# Designing a Minibinder Against Threonylcarbamoyl-AMP Synthase, Edit by Edit

The target is threonylcarbamoyl-AMP synthase from Kangiellaceae. Every structure and every verdict on binding below was computed from predicted models; nothing was measured in a laboratory.

Target sequence (possibly one domain of the protein): MAYINPFKMHYAAQRIQQGGVIAYPTEAVYGLGCHPKAEQAIQRILKIKRRPWQKGLILVASNVEQIKPYLSDDGKALISCFNEQHKRPVTWLLPVHAEVSPLLRGTHEKIAVRLSTNPFVKALCDAANSALVSTSANRAGQPEMTKAEQVRCQMGSELDMIIVGPTGGHTRPSSIIDAQTREVLRA

Starting minibinder, the first running best: DLSDMHFESEAALERSFLAFLDRERDRARAAGLDAAAEMNRLGRSFEGSPILRRIQNRWMIENFGTPLQ

Folding the sequences together gives this model.
Amino acid sequence: MAYINPFKMHYAAQRIQQGGVIAYPTEAVYGLGCHPKAEQAIQRILKIKRRPWQKGLILVASNVEQIKPYLSDDGKALISCFNEQHKRPVTWLLPVHAEVSPLLRGTHEKIAVRLSTNPFVKALCDAANSALVSTSANRAGQPEMTKAEQVRCQMGSELDMIIVGPTGGHTRPSSIIDAQTREVLRA
Amino acid sequence: DLSDMHFESEAALERSFLAFLDRERDRARAAGLDAAAEMNRLGRSFEGSPILRRIQNRWMIENFGTPLQ
Repeated sequence: MAYINPFKMHYAAQRIQQGGVIAYPTEAVYGLGCHPKAEQAIQRILKIKRRPWQKGLILVASNVEQIKPYLSDDGKALISCFNEQHKRPVTWLLPVHAEVSPLLRGTHEKIAVRLSTNPFVKALCDAANSALVSTSANRAGQPEMTKAEQVRCQMGSELDMIIVGPTGGHTRPSSIIDAQTREVLRA
Repeated sequence: DLSDMHFESEAALERSFLAFLDRERDRARAAGLDAAAEMNRLGRSFEGSPILRRIQNRWMIENFGTPLQ
């Protein structure tokens, strides 16, 4: 079993709080992340990925208290969706707080949020005491990466830190459900 | 392994790690936990780093009067 070094996670969280962009393992692939309020860091992620801001990005968190600051009152009223039992992991679309940056929410009135049980994601979110911006660590049109060495080769000079660790071994992306309308956007 | 972390010197690494240990002790105490026991549990995460284990061992003695387990 891979041990997570909590001092390294604390160090990584400090880099995130200071506006850093880091790569870290997630359930299926490597992700890029930053603090949700760090607009310059979000802009860096969009440039690295060559991703249009209009598409938005997702948030990952280890608990609902980390999510609440980014939700509107309507979004907070729907927070119990995270208590539901589902066959697969769910990314929820929730009404977003008006002050959340357009660089993060895109052109949408809802933000995509996932609670994660991945131990690296949990350690980072807990150490930063915040949800994190998350997106796959690949440039637009290129394959997703599952190993730290691949991320280092492709984009290492553009990152403040790469956390080495195994991904969770999942092969399918999470389901996407609109918490307000209950529409299933992806099964 | 301390790769991907950048410190100006070993002394800077030590100061950073000691501050982290102080923070974790204080969090354990605020949560009503046995701080010495929690810090020993934390120390198992550093078994791959002799430098970190050595620093924590000294810190444990200074803070609790007992060596790191």

## 1. F7M

The F7M variant was built from the starting design. Toward the target, it was predicted to be the weaker binder. Position 7 lies in the binder's N-terminal loop, where the original phenylalanine packed against Phe7 and Tyr11 of the target. The new methionine kept Tyr11 but lost the target's Phe7. New hydrogen bonds appeared nearby, from the backbones of binder Asp1 and Met5 and from the side chain of binder His6, yet they did not make up the difference in the prediction. A likely reason is that methionine has no aromatic ring to set against the target's own. The starting design remained the running best.

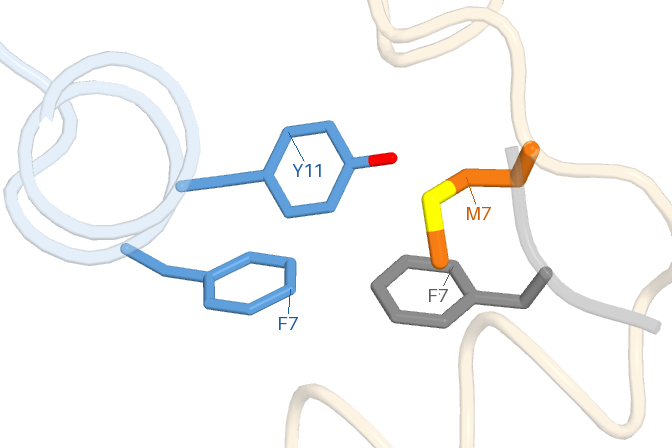
Close-up of F7M, with the old side chain in gray, the new one in orange and target residues Phe7 and Tyr11 in blue. Here and below, any dashes link polar atoms that lie close in one sampled model; the discussion ignores those that don't recur across predictions.

## 2. M5Q

Versus the running best, the M5Q variant was probably much the weaker binder. Met5 sits in the same N-terminal loop, and in the starting design it lay against Phe7, Lys8 and Tyr11 of the target. With glutamine there, the model no longer settled on a trustworthy placement of the binder, so no new contacts can be read. Glutamine is about as long as methionine but polar, and the loss probably reflects putting an amide where a greasy side chain had been covering the target's aromatic rings. The starting design was kept.

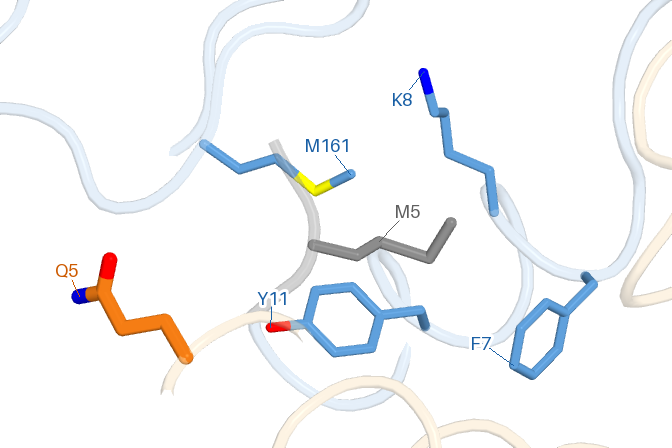
Close-up of M5Q, the variant laid onto the earlier design's pose, with target residues Phe7, Lys8, Tyr11 and Met161.

## 3. S3P

Once S3P was made, the interaction with the target was predicted to be preserved, about as good as in the running best. Ser3 is another residue of the N-terminal loop, and in the starting design it had no lasting contact with the target. Proline had none either. Proline stiffens a backbone, but in this flexible stretch that appeared to cost nothing and gain nothing. With no clear advantage, the edit was not carried forward, and the starting design stayed in place.

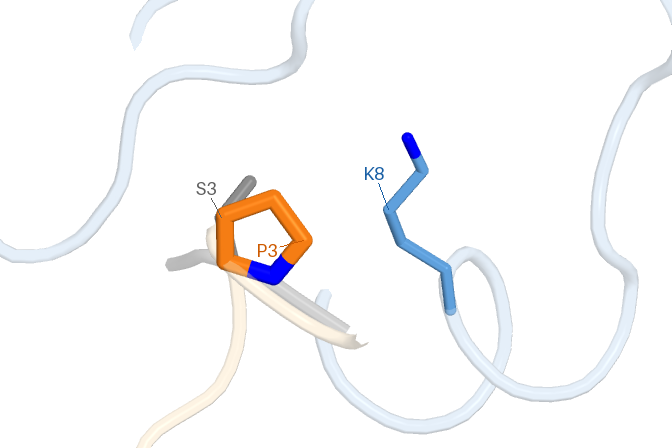
Close-up of S3P, with target residue Lys8.

## 4. S45P

With S45P in place, the binder was predicted to underperform the running best. Ser45 belongs to the binder's second helix and rested against Pro6 of the target. Proline rested there too, and binder Asp1 even gained a backbone hydrogen bond to target Asn5 and a salt bridge with target Lys8. The contacts therefore do not explain the result. One plausible cause lies inside the binder: proline generally fits poorly within a helix, so the edit may have disturbed the segment that holds this residue in place. The starting design continued as the running best.

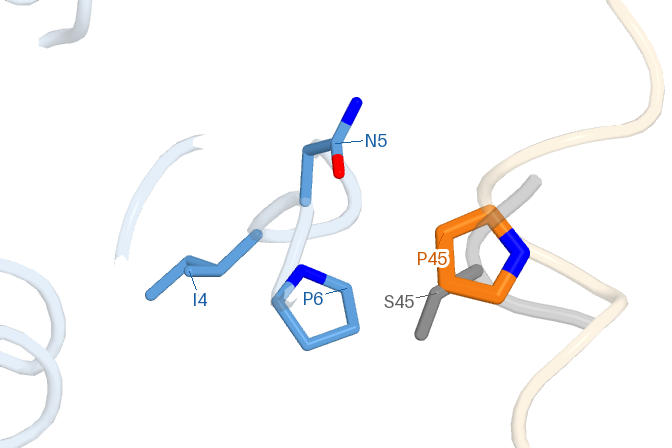
Close-up of S45P, with target residues Ile4, Asn5 and Pro6.

## 5. D4T

The D4T variant was again built from the starting design. Toward the target, it was predicted to be the stronger binder. Asp4, in the N-terminal loop, had only grazed the target, near Lys8, Tyr11, Met161, Ile162 and Val164. Threonine touched even less, brushing only Lys8. The visible gain came from its neighbor: binder Leu2 now packed against target Gly156 and Ile162 and formed a backbone-to-backbone hydrogen bond with Ile162. Binder Leu13 lost its contact with target Phe7. Removing a negative charge beside a largely hydrophobic patch may have let the loop settle closer. D4T was carried forward and became the running best.

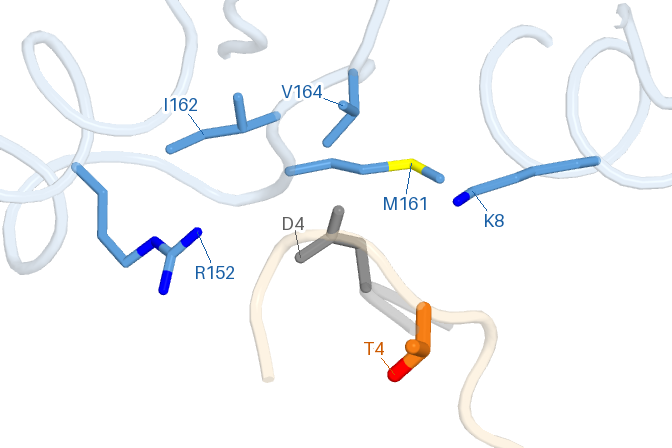
Close-up of D4T, with target residues Lys8, Arg152, Met161, Ile162 and Val164.

## 6. R23Y

Versus the running best, now carrying D4T, the R23Y variant was probably the weaker binder. Arg23 is on the binder's first helix. Its side chain hydrogen-bonded to target His10 and to the backbone of target Ala127, and it also lay against Ala127. Tyrosine held none of this and made no lasting contact with the target. The likely reason is simple: arginine is long, charged and rich in hydrogen-bonding groups, and tyrosine did not replace what it had been doing. The D4T design stayed the running best.

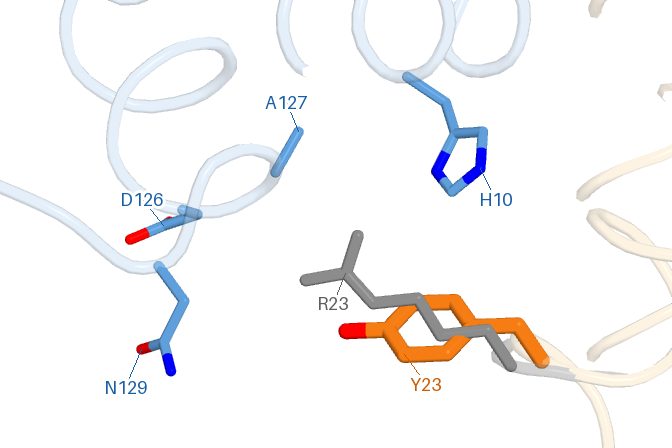
Close-up of R23Y, with target residues His10, Asp126, Ala127 and Asn129.

## 7. F17W

Once F17W was made, the interaction with the target was predicted to be undermined. Phe17, on the first helix, packed against the target's Phe7, and tryptophan did the same. Binder Leu13 also regained contact with that phenylalanine. The losses were further away: binder Arg23 gave up its hydrogen bond to target His10, while binder Leu42 and Ser45 came off target Pro6. Tryptophan is the larger side chain, so it may have fitted locally while nudging the helices out of their better arrangement. The D4T design was retained.

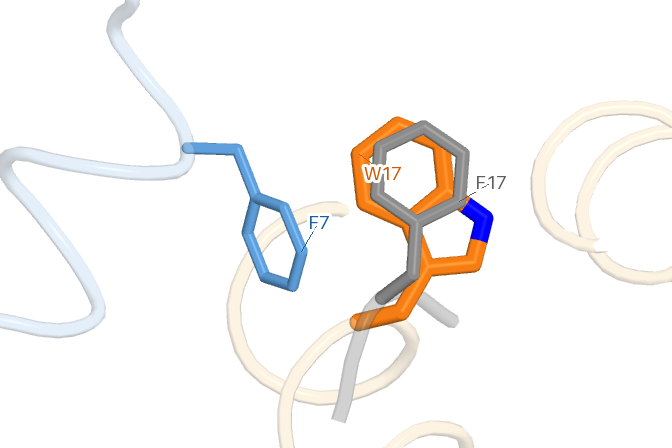
Close-up of F17W, with target residue Phe7.

## 8. F20Q

With F20Q in place, the binder was predicted to underperform the running best by a wide margin. Phe20, one turn further along the first helix from Phe17, lay against Pro6, Phe7 and His10 of the target. Once glutamine replaced it, the prediction offered no dependable position for the binder. Swapping a large aromatic side chain for a polar, uncharged one probably removed hydrophobic cover that the target's Pro6 and Phe7 had relied on. The running best was unchanged.

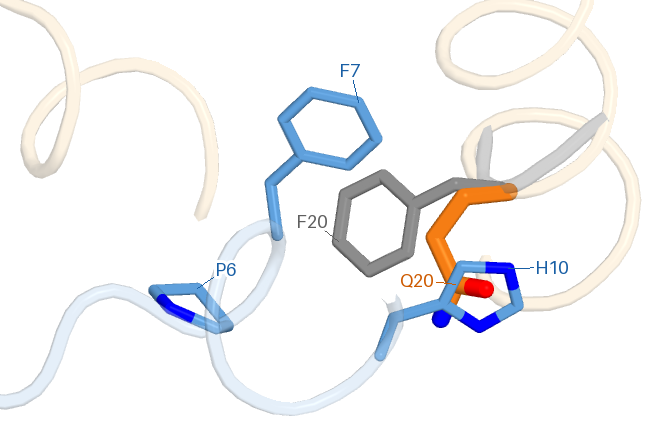
Close-up of F20Q, the variant laid onto the earlier design's pose, with target residues Pro6, Phe7 and His10.

## 9. M5L

The M5L variant was built from the running best, the D4T design. Toward the target, it was predicted to be by far the weaker binder. Leucine still packed against target Phe7 and Tyr11, but it lost Lys8, and the whole binder shifted. Binder Leu2 came away from Gly156 and Ile162, the contacts that had appeared with D4T. Binder Asp1 and Leu13 picked up new contacts, to target Lys8 and Phe7 respectively, without rescuing the prediction. Leucine is hydrophobic like methionine but shorter and branched, so reach and shape may matter here as well as greasiness. The D4T design was kept.

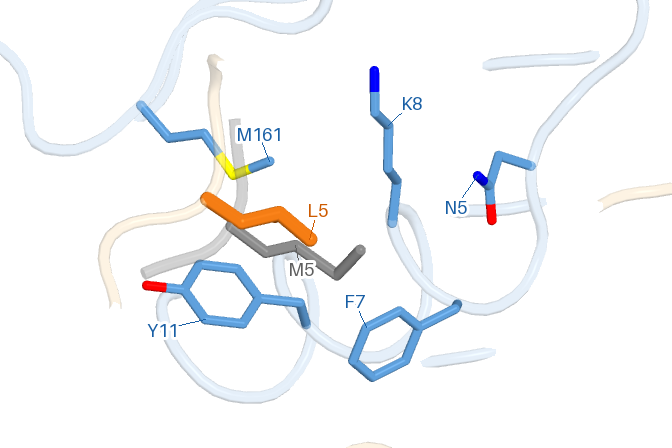
Close-up of M5L, with target residues Asn5, Phe7, Lys8, Tyr11 and Met161.

## 10. L13V

Versus the running best, the L13V variant was probably much the weaker binder. Leu13, near the start of the first helix, had only a glancing contact with the target's Phe7. Valine is also hydrophobic, just smaller, yet the model could not place this variant with any assurance. Such a slight contact does not explain so large a predicted loss. The residue may matter more to the binder's own fold than to the target, but the contacts cannot show that. The D4T design remained.

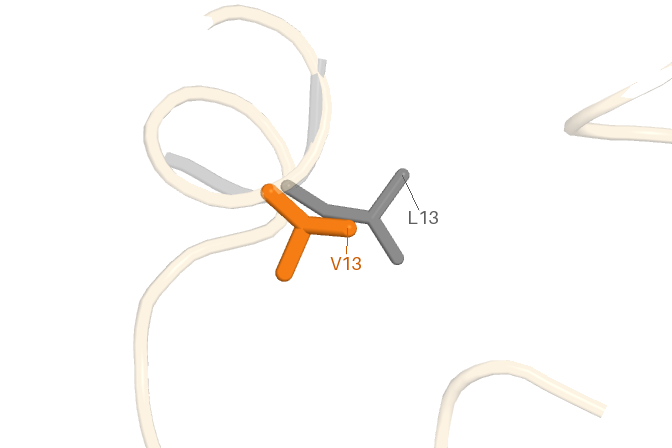
Close-up of L13V, the variant laid onto the earlier design's pose, with no target residue close enough to be drawn.

## 11. M5F

Once M5F was made, the interaction with the target was predicted to be badly undermined. The methionine at this loop position was still covering Phe7, Lys8 and Tyr11 of the target, and phenylalanine left the model without a reliable pose. An aromatic ring might seem a natural partner for target Phe7 and Tyr11, but it is bulkier and stiffer than methionine's slim chain. Perhaps the space here suits something long and flexible. The D4T design went on as the running best.

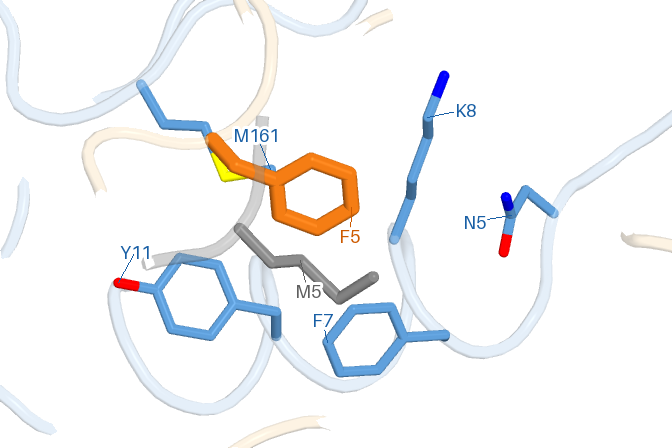
Close-up of M5F, with target residues Asn5, Phe7, Lys8, Tyr11 and Met161.

## 12. S16M

With S16M in place, the binder was predicted to outperform the running best. Ser16, on the first helix, had touched only Phe7 of the target. Methionine kept that contact and added His10, Tyr11 and Gln14, spreading along the target's helix. Serine is small and polar, whereas methionine is long and hydrophobic, so the likely benefit is simply more surface covered. S16M was carried forward, and the running best now held D4T and S16M.

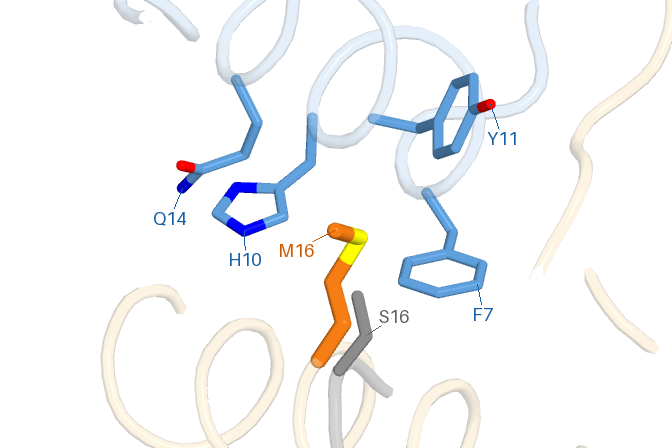
Close-up of S16M, with target residues Phe7, His10, Tyr11 and Gln14.

## 13. S3T

The S3T variant was built from that new running best. Toward the target, it was predicted to be neither stronger nor weaker. In this design the backbone of Ser3 hydrogen-bonded to target Lys8. Threonine kept that bond and added packing against target Val164, while the backbone of binder Ser45 lost a hydrogen bond to target Tyr3. The small gain and the small loss may have offset each other. Threonine was not carried forward.

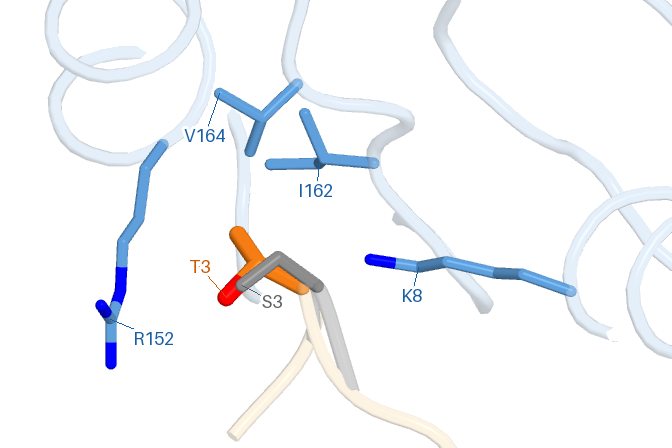
Close-up of S3T, with target residues Lys8, Arg152, Ile162 and Val164.

## 14. R27E

Versus the running best, the R27E variant was probably much the weaker binder. Arg27, on the first helix, had only skimmed target Asp126. Glutamate reversed the charge, and the predicted binder took up a different pose in which Glu27 formed salt bridges with Lys8 and Arg152 of the target. Those are attractive pairings in themselves, but they came with the loss of the earlier arrangement. A negative charge near Asp126 would be expected to repel, which may be why the old pose was abandoned. The design with D4T and S16M was kept.

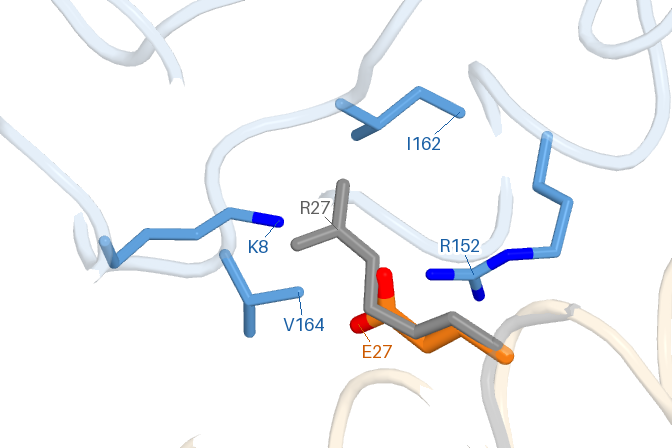
Close-up of R27E, the old binder laid onto the new pose, with target residues Lys8, Arg152, Ile162 and Val164.

## 15. F20I

Once F20I was made, the interaction with the target was predicted to be severely undermined. Phe20 was still packed against Pro6, Phe7 and His10 of the target, and with isoleucine the model again gave no placement worth trusting. Isoleucine is hydrophobic, so greasiness alone did not suffice. Its smaller, non-aromatic side chain probably could not fill the role of the phenylalanine ring. The running best stood.

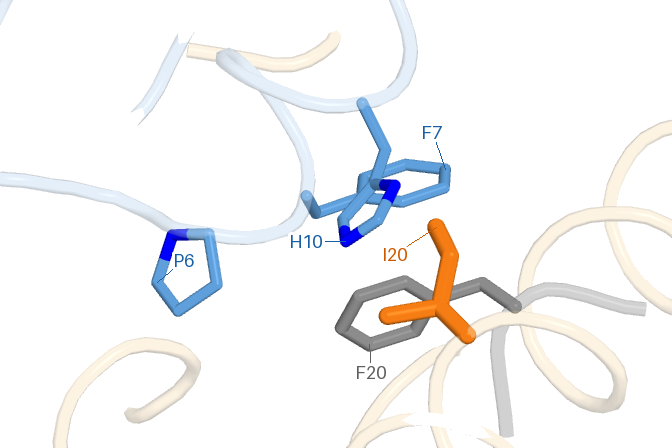
Close-up of F20I, with target residues Pro6, Phe7 and His10.

## 16. L2Y

With L2Y in place, the binder was predicted to match the running best. Leu2, in the N-terminal loop, packed against target Gly156 and Ile162 and shared a backbone-to-backbone hydrogen bond with Ile162. Tyrosine stayed on Ile162 and reached Arg152 and Val164, but gave up Gly156 and the hydrogen bond. One set of contacts was traded for another, which fits a prediction of no real change. Leucine was retained.

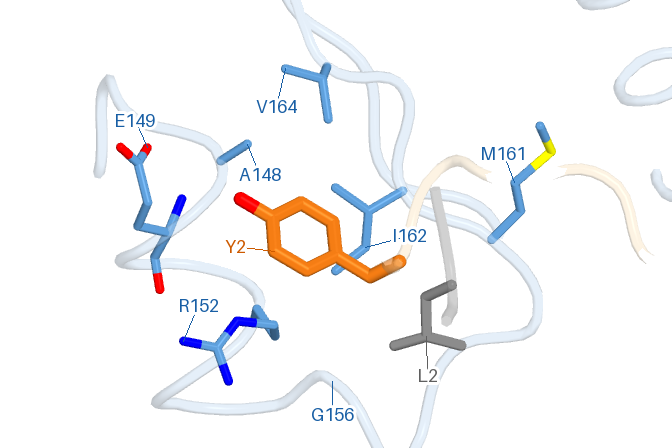
Close-up of L2Y, with target residues Ala148, Glu149, Arg152, Gly156, Met161, Ile162 and Val164.

## 17. S45Y

The S45Y variant was built from the design with D4T and S16M. Toward the target, it was predicted to be the stronger binder. Ser45, on the second helix, had hydrogen-bonded to target Tyr3 and packed against target Pro6. Tyrosine lost the hydrogen bonds but kept Pro6 and added Ile4, while binder Leu2 extended its packing to Asp160 and Met161. The larger aromatic side chain probably offered hydrophobic cover worth more than the polar contacts it displaced. S45Y was carried forward.

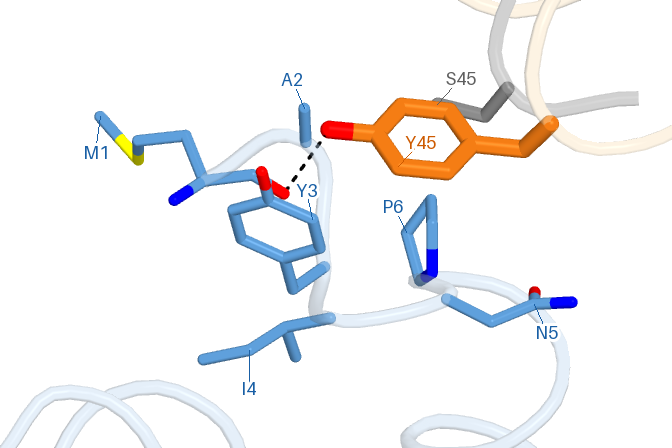
Close-up of S45Y, with target residues Met1, Ala2, Tyr3, Ile4, Asn5 and Pro6.

## The final design

The overall best was the design carrying D4T, S16M and S45Y, predicted to bind far better than the starting design.

Final minibinder: DLSTMHFESEAALERMFLAFLDRERDRARAAGLDAAAEMNRLGRYFEGSPILRRIQNRWMIENFGTPLQ

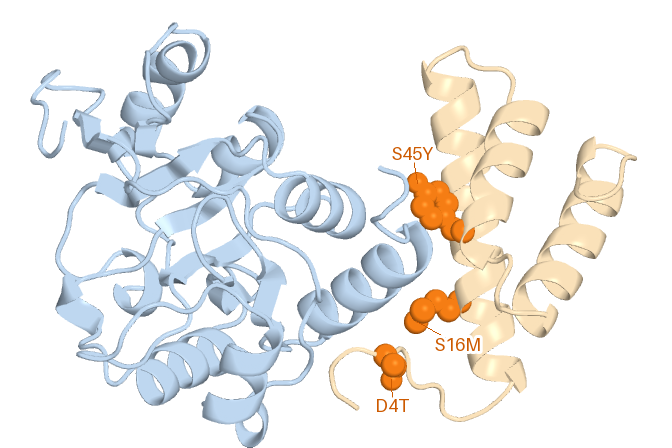
The whole final complex, with the target in pale blue, the binder in pale orange and the side chains that differ from the start as orange spheres.

## What this target wants from a binder

The predictions favor a greasy, partly aromatic surface laid over the target's N-terminal segment, above all Pro6, Phe7 and Tyr11. Binder position 20 needs phenylalanine: neither a polar nor an aliphatic replacement held up. Position 5 favors methionine, since glutamine, leucine and phenylalanine were all predicted to be much worse. Phenylalanine is also favored at positions 7 and 17, though only one alternative was tried at each.

Small side chains at the rim can be worth enlarging. Methionine at 16 and tyrosine at 45 both extended the hydrophobic cover, whereas proline at 45 was predicted to hurt. At position 4, threonine was favored over aspartate, perhaps because the charge sat poorly there.

Arginine suits position 23, where it bonds to the target around Ala127, and position 27 should not be made negative. Leucine at 13 is best left alone, even though its contacts do not say why. Positions 2 and 3 look more forgiving, as the edits tried there changed little. What to avoid, then, is polar or poorly shaped substitution in the hydrophobic core, and any assumption that a new hydrogen bond or salt bridge will pay for a lost fit.